# Designing a minibinder for a hydrophobic loop flanked by acidic residues

An exposed loop rich in aromatic and sulfur-containing side chains, with carboxylates close by, poses a double problem: a binder must cover the greasy surface without leaving charges buried and unpaired. The target here, a DUF1858 domain-containing protein from Chloroflexota, presented such a site. All structures and binding outcomes below were computed, and none was measured.

Target sequence: MEDAMLAELTVAELLARWPQTIPVFLRHQMACVGCFMSPFETLADVAAVYDVHLSHFVDELQQAIQPSGKTA

Starting binder: SEERRREFRELMAEFVERMKEEGSEEMRRLARRIRKGFKGKSPEEYDEVIEEIKDDLAELLREAEGDDGAYEIFKNADPEIWYEFFFPPP

Initially, binder helices 1, 2, 3 and 5 surrounded target loop residues F36, M37 and F40, while binder R28, R35 and K39 paired with target D45, E41 and D51, respectively. Each mutant was compared with the parent sequence, the best design up to that point. Changes came in groups, so explanations involving any single one are inferences.

## R to Y at position 35, F to M at 38, F to V at 86

Predicted binding was reduced, and the mutant could not be placed reliably. On binder helix 2, R35 had paired with target E41 and hydrogen-bonded to the backbone of target A31 and C32, a combination tyrosine cannot reproduce. The two phenylalanines had covered target A31, C32 and F36.

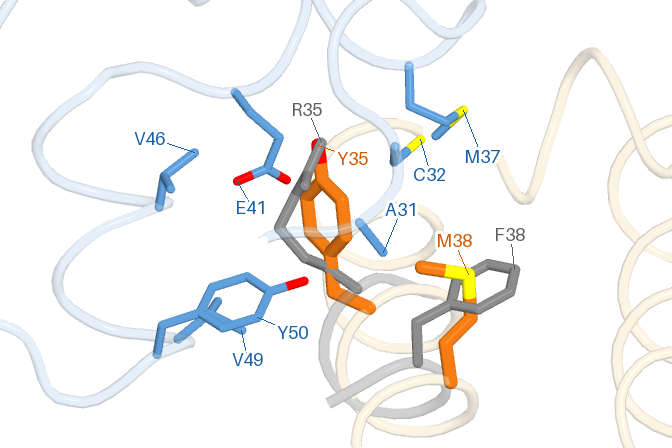
Binder R to Y at position 35 and F to M at 38 (old side chains gray, new orange), with target A31, C32 and E41 (blue). Each close-up shows one of several predicted models, with close polar atoms joined by dashes; the text follows the consensus of the predictions, so the two can differ.

## A to V at position 31, R to V at 35, L to M at 57

This mutant came out behind in the prediction, with no dependable binding geometry. Valine at 35 removed the charge facing target E41, and valine at 31 may have crowded target M37. L57, on binder helix 3, had touched target F36.

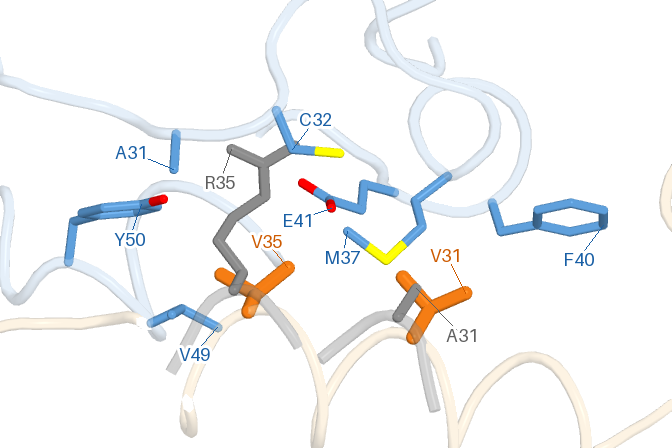
Binder R to V at position 35 and A to V at 31, with target M37 and E41.

## L to I at position 11, R to L at 32, F to L at 85

Predicted binding improved, and all three changes were kept. On binder helix 2, R32 had only grazed target V49, whereas leucine lay against target E41 and D45, perhaps fitting more closely. Binder L85, on helix 5, maintained contact with target F36, and position 11 stayed outside the interface.

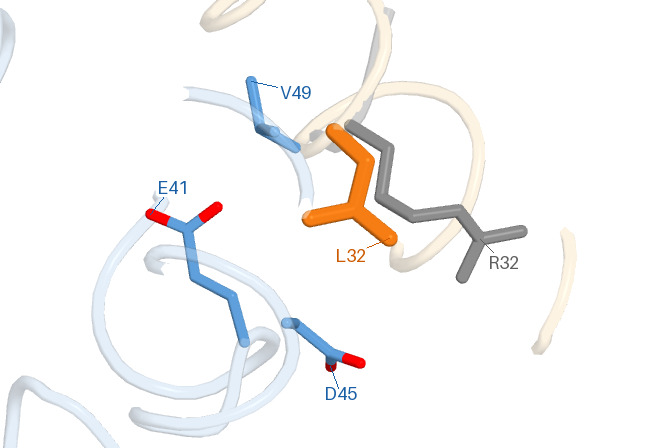
Binder R to L at position 32, with target E41, D45 and V49.

## M to Y at position 19, A to F at 31, K to L at 39

The prediction put this mutant behind and left its placement uncertain. Rings may have been too bulky where binder M19 met target F40 and binder A31 met target M37. Leucine, in the loop after helix 2, could not keep lysine's salt bridge to target D51.

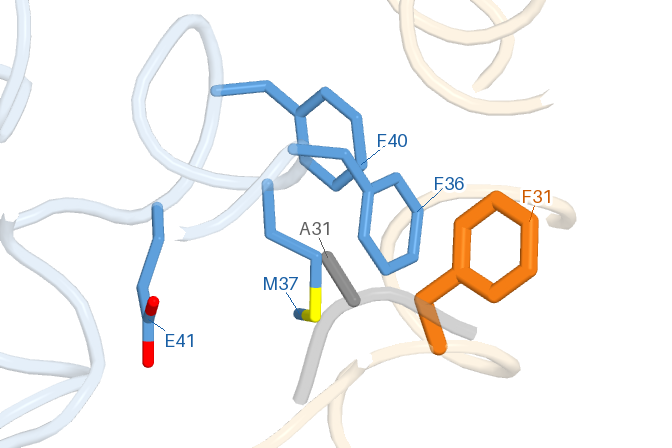
Binder A to F at position 31, with target F36, M37, F40 and E41.

## R to F at position 35, K to T at 39, L to N at 57

Predicted binding was greatly reduced, and no credible complex emerged. The charges pairing with target E41 and D51 disappeared together, while a polar amide replaced the leucine beside target F36, probably compounding the damage.

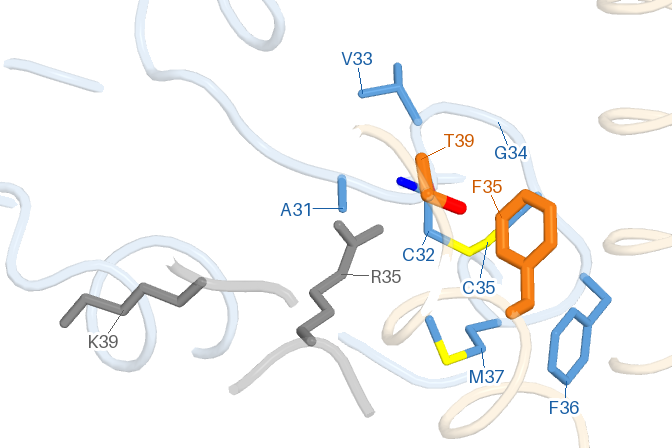
Binder R to F at position 35 and K to T at 39, overlaid on the parent pose, with target A31 through M37.

## F to M at position 8, E to L at 65, F to G at 86

These changes reduced predicted binding and left the arrangement unresolved. Only binder F86, on helix 5, had consistently touched the target, at C32 and F36. Glycine offers no side chain there and may also have loosened the helix.

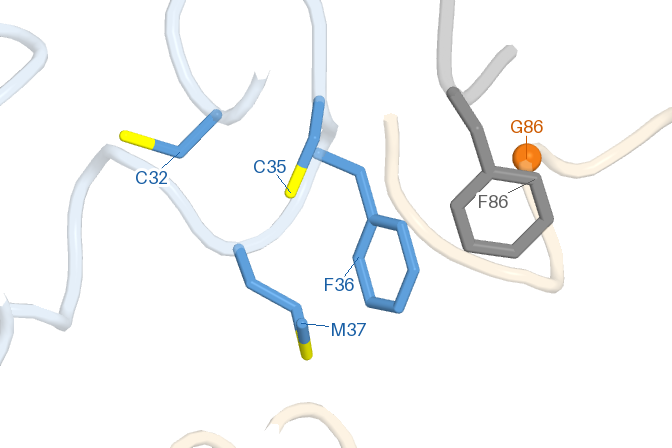
Binder F to G at position 86, with target C32 and F36.

## S to P at position 24, K to R at 36, F to M at 74

This mutant came out ahead in the prediction and became the parent sequence. Binder R36 rested against target V49, which lysine had barely reached. Binder P24 brushed target F40 and may have steadied the start of helix 2. Position 74, on helix 4, made no lasting contact, and binder R35 traded target Y50 for M37.

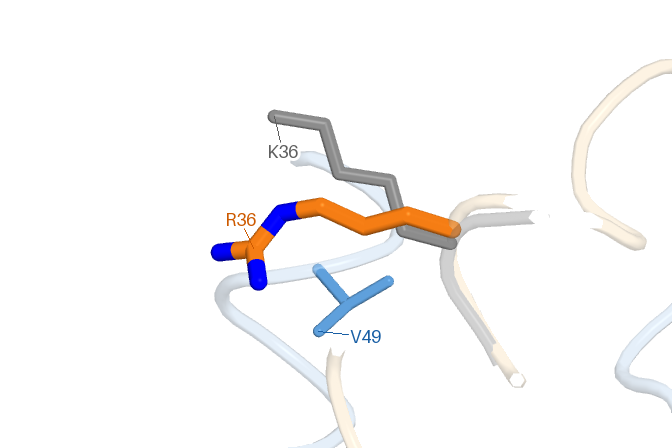
Binder K to R at position 36, with target V49.

## V to E at position 16, L to K at 32, F to Y at 87

Predicted binding was reduced, despite a new salt bridge from binder K32 to target D45. On helix 1, glutamate gave up valine's contact with target F36 and put a charge against nonpolar target P39 and F40, a plausible cost. Binder Y87 still met target A31.

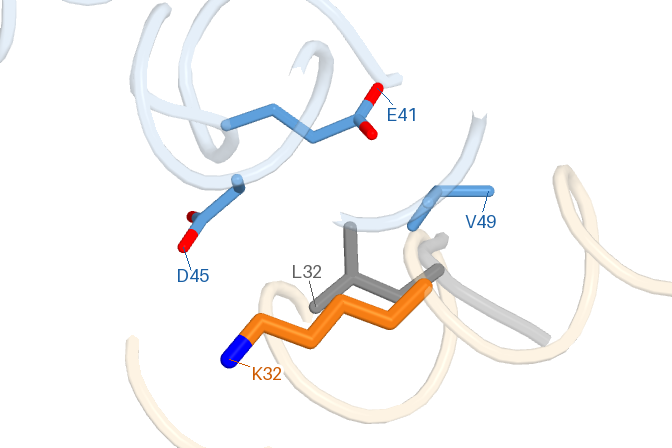
Binder L to K at position 32, with target E41, D45 and V49.

## A to F at position 31, R to V at 36, L to V at 85

The mutant fell far behind in the prediction, without a trustworthy pose. Binder A31 had nestled against target M37 and E41, where a ring probably lacked room. The shorter valines may have failed to reach target V49 and F36.

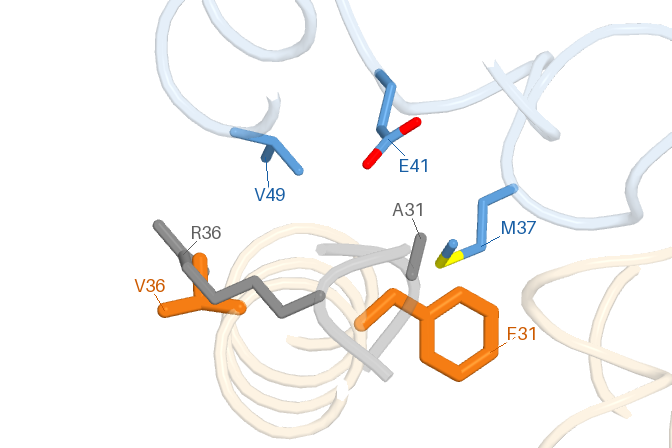
Binder A to F at position 31 and R to V at 36, with target M37, E41 and V49.

## P to V at position 24, R to Q at 28, F to Q at 86

Predicted binding was sharply reduced, and the binder's placement was unclear. Glutamine could replace neither the charge of binder R28, facing target D45, nor the ring of binder F86, against target C32 and F36. The proline had only skimmed target F40.

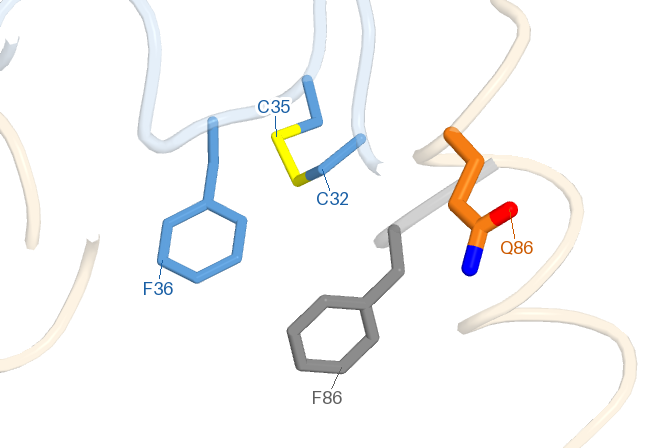
Binder F to Q at position 86, overlaid on the parent pose, with target C32, C35 and F36.

## E to A at position 48, L to V at 61, E to L at 65

Predicted binding improved, and these helix 3 changes were carried forward. None touched the target steadily, before or after. Elsewhere, binder P24 settled onto target F40 and binder P88 onto target G34, while binder R35 lost its hydrogen bonds to the target backbone. The contacts did not clearly explain the gain.

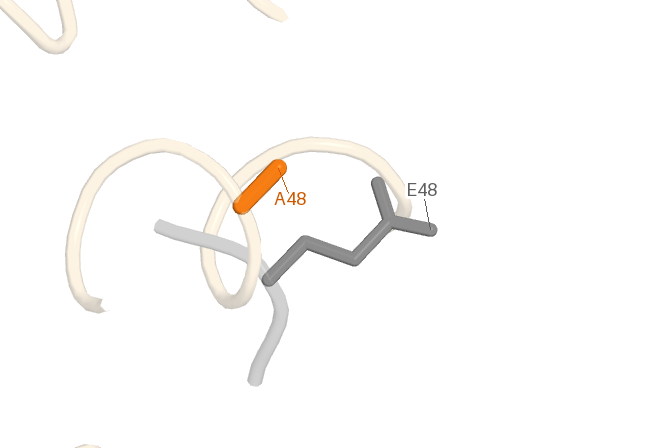
Binder E to A at position 48, with no target residue near enough to draw.

## K to I at position 20, K to Y at 39, P to L at 88

This combination came out behind in the prediction. Binder Y39 touched target Y50 but gave up the salt bridge to D51. On binder helix 1, I20 kept target F40 but lost P39, and binder L88, in the tail, left target G34 and C35. Any of these losses could have mattered.

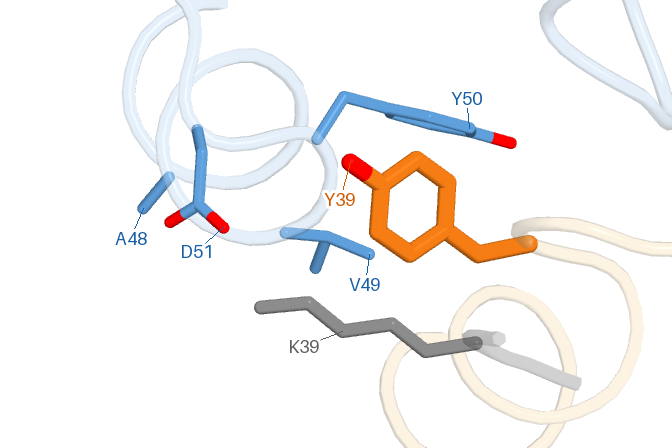
Binder K to Y at position 39, with target Y50 and D51.

## M to Y at position 19, M to I at 27, F to M at 86

Predicted binding was reduced. Binder Y19 and M86 retained target F40 and F36, respectively, but I27, on binder helix 2, no longer spanned both rings. Binder V16, K20 and P24 also lost target F40, suggesting a disturbed pocket.

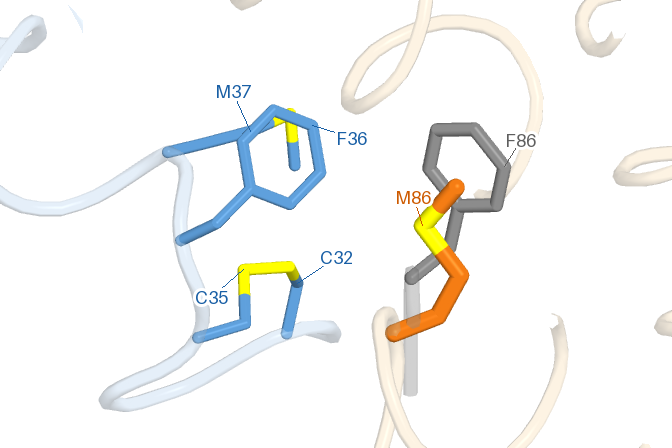
Binder F to M at position 86, with target C32 and F36.

## V to S at position 16, R to G at 35, K to M at 39

The parent sequence stayed ahead in the prediction. Binder S16 gained a hydrogen bond to the backbone of target F36 but lost F40. The salt bridges to target E41 and D51 vanished, and methionine's contact with target Y50 apparently did not compensate.

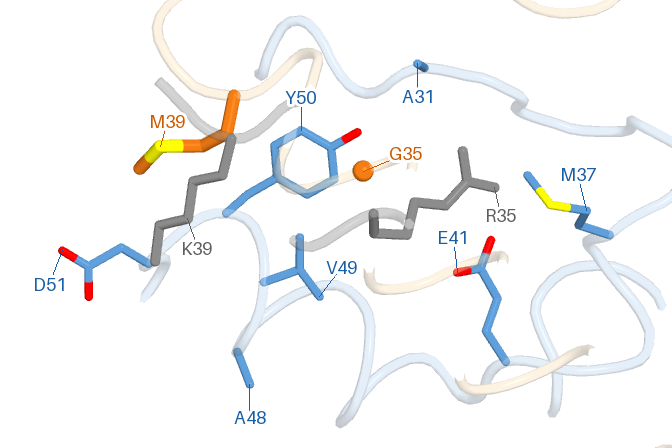
Binder R to G at position 35 and K to M at 39, with target E41, Y50 and D51.

## I to V at position 53, L to I at 57, L to F at 85

These conservative changes reduced predicted binding. On binder helix 3, position 53 stayed off the interface and 57 at its margin, while the restored phenylalanine met target F36 as leucine had. Binder R35 regained hydrogen bonds to the target backbone, but binder P24 and P88 lost contacts, leaving no clear cause.

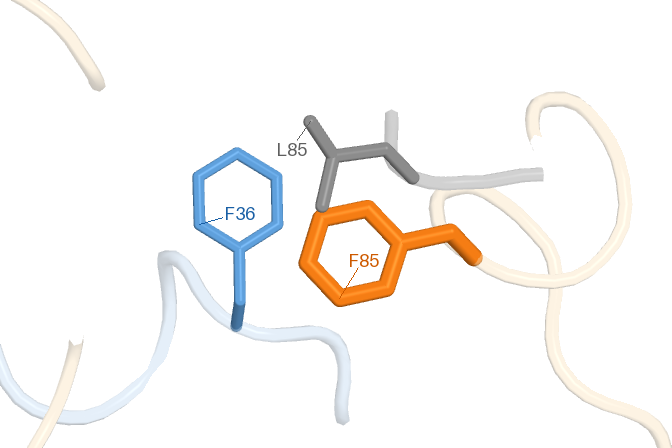
Binder L to F at position 85, with target F36.

## L to F at position 32, L to M at 85, F to H at 86

The mutant finished behind in the prediction. Binder F32 leaned on target V49, and binder M85 held target F36. Histidine made a backbone hydrogen bond with target C32 but no longer covered F36, which may have been the costlier side of the exchange.

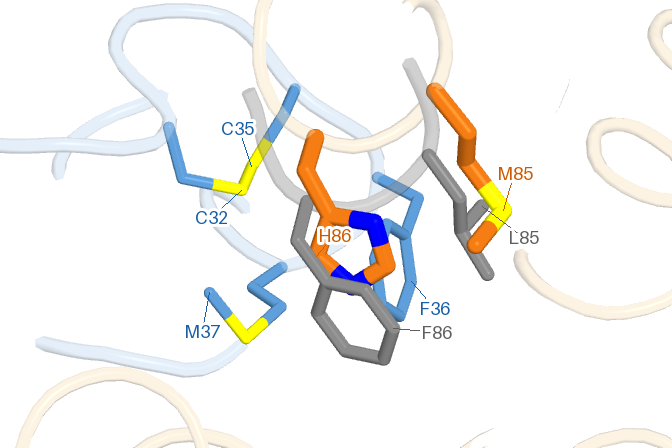
Binder F to H at position 86 and L to M at 85, with target C32 and F36.

## V to Y at position 16, K to T at 20, I to F at 34

A large reduction in predicted binding followed. Binder Y16 shifted from target F36 to P39, and binder T20 scarcely reached target F40. Although F34, on binder helix 2, gained target F36, binder M27 lost it, and binder M19 lost target F40. The added rings may have displaced their neighbours.

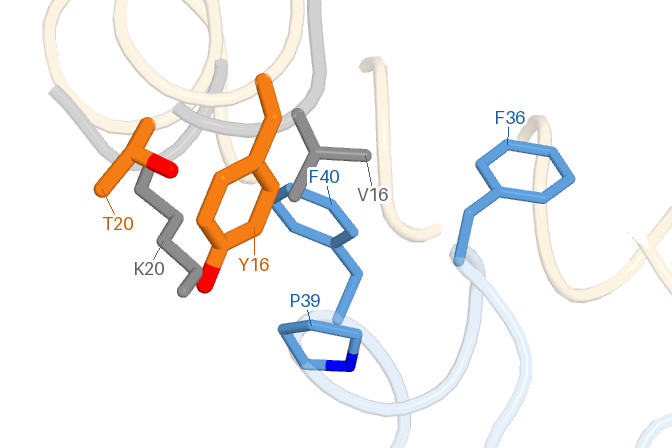
Binder V to Y at position 16 and K to T at 20, with target F36, P39 and F40.

## K to E at position 20, R to L at 35, K to Y at 39

Predicted binding was reduced. The new side chains touched target F40, M37 and Y50, respectively, but the salt bridges to target E41 and D51 were gone. Removing three positive charges and adding a negative one probably suited this acidic surface poorly.

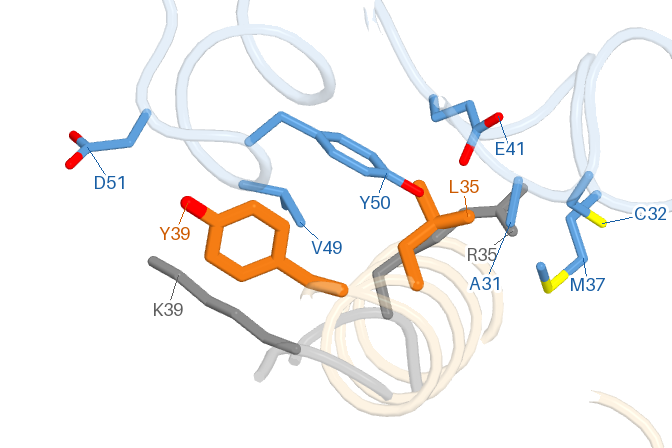
Binder R to L at position 35 and K to Y at 39, with target M37, E41, Y50 and D51.

## F to D at position 15, V to D at 16, M to W at 27

This mutant came out far behind in the prediction. Neither aspartate on helix 1 made substantial contact, and tryptophan kept target F40 but lost F36. Two carboxylates likely spoiled the nonpolar lining around those rings.

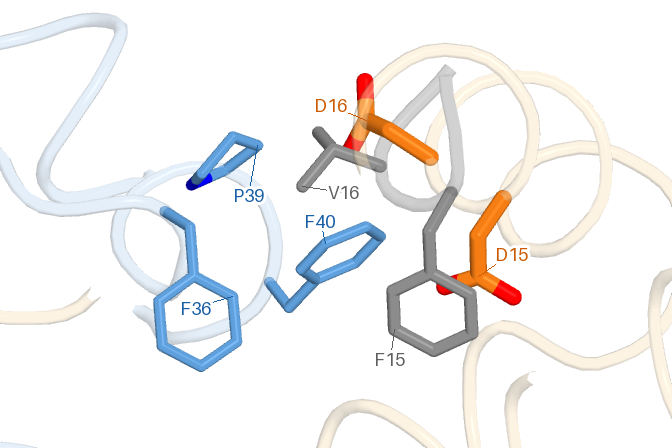
Binder V to D at position 16 and F to D at 15, with target F36, P39 and F40.

## The resulting design and the target's preferences

The best design came out far ahead of the start in the prediction, with a moderately confident interface. It carried the new residues I11, P24, L32, R36, A48, V61, L65, M74 and L85.

Final binder: SEERRREFREIMAEFVERMKEEGPEEMRRLALRIRRGFKGKSPEEYDAVIEEIKDDLAELVREALGDDGAYEIMKNADPEIWYELFFPPP

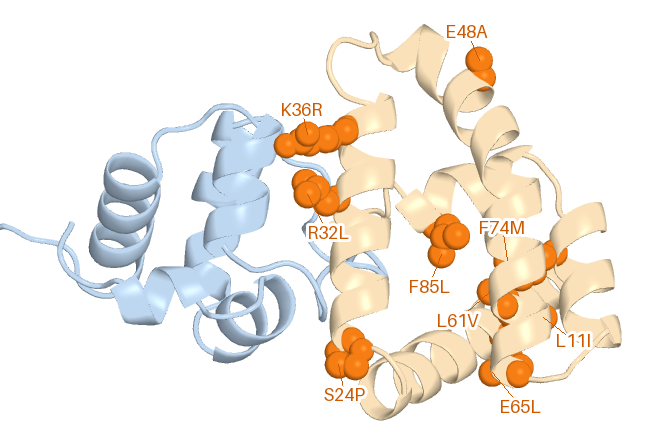
The final complex, with the target pale blue, the binder pale orange and side chains differing from the start as orange spheres.

The predictions favored a nonpolar pocket for target F36 and F40, lined by binder M12, V16, M19, P24, M27, L85 and F86. Moderately sized side chains suited most of it, with an aromatic ring at 86. Next to target M37, they favored binder I34 and a small alanine at 31. Around this patch, they favored long, positive side chains: binder R28, R35 and K39 facing target D45, E41 and D51, and binder K20 lying along target P39 and F40.

No change was tested alone, but the predictions argued against polar or bulky residues at binder position 16, enlarging 31, removing the charge at 35 or 39, and replacing the phenylalanine at 86. An extra hydrogen bond or salt bridge did not rescue predicted binding in mutants that gave up packing on the target's two rings.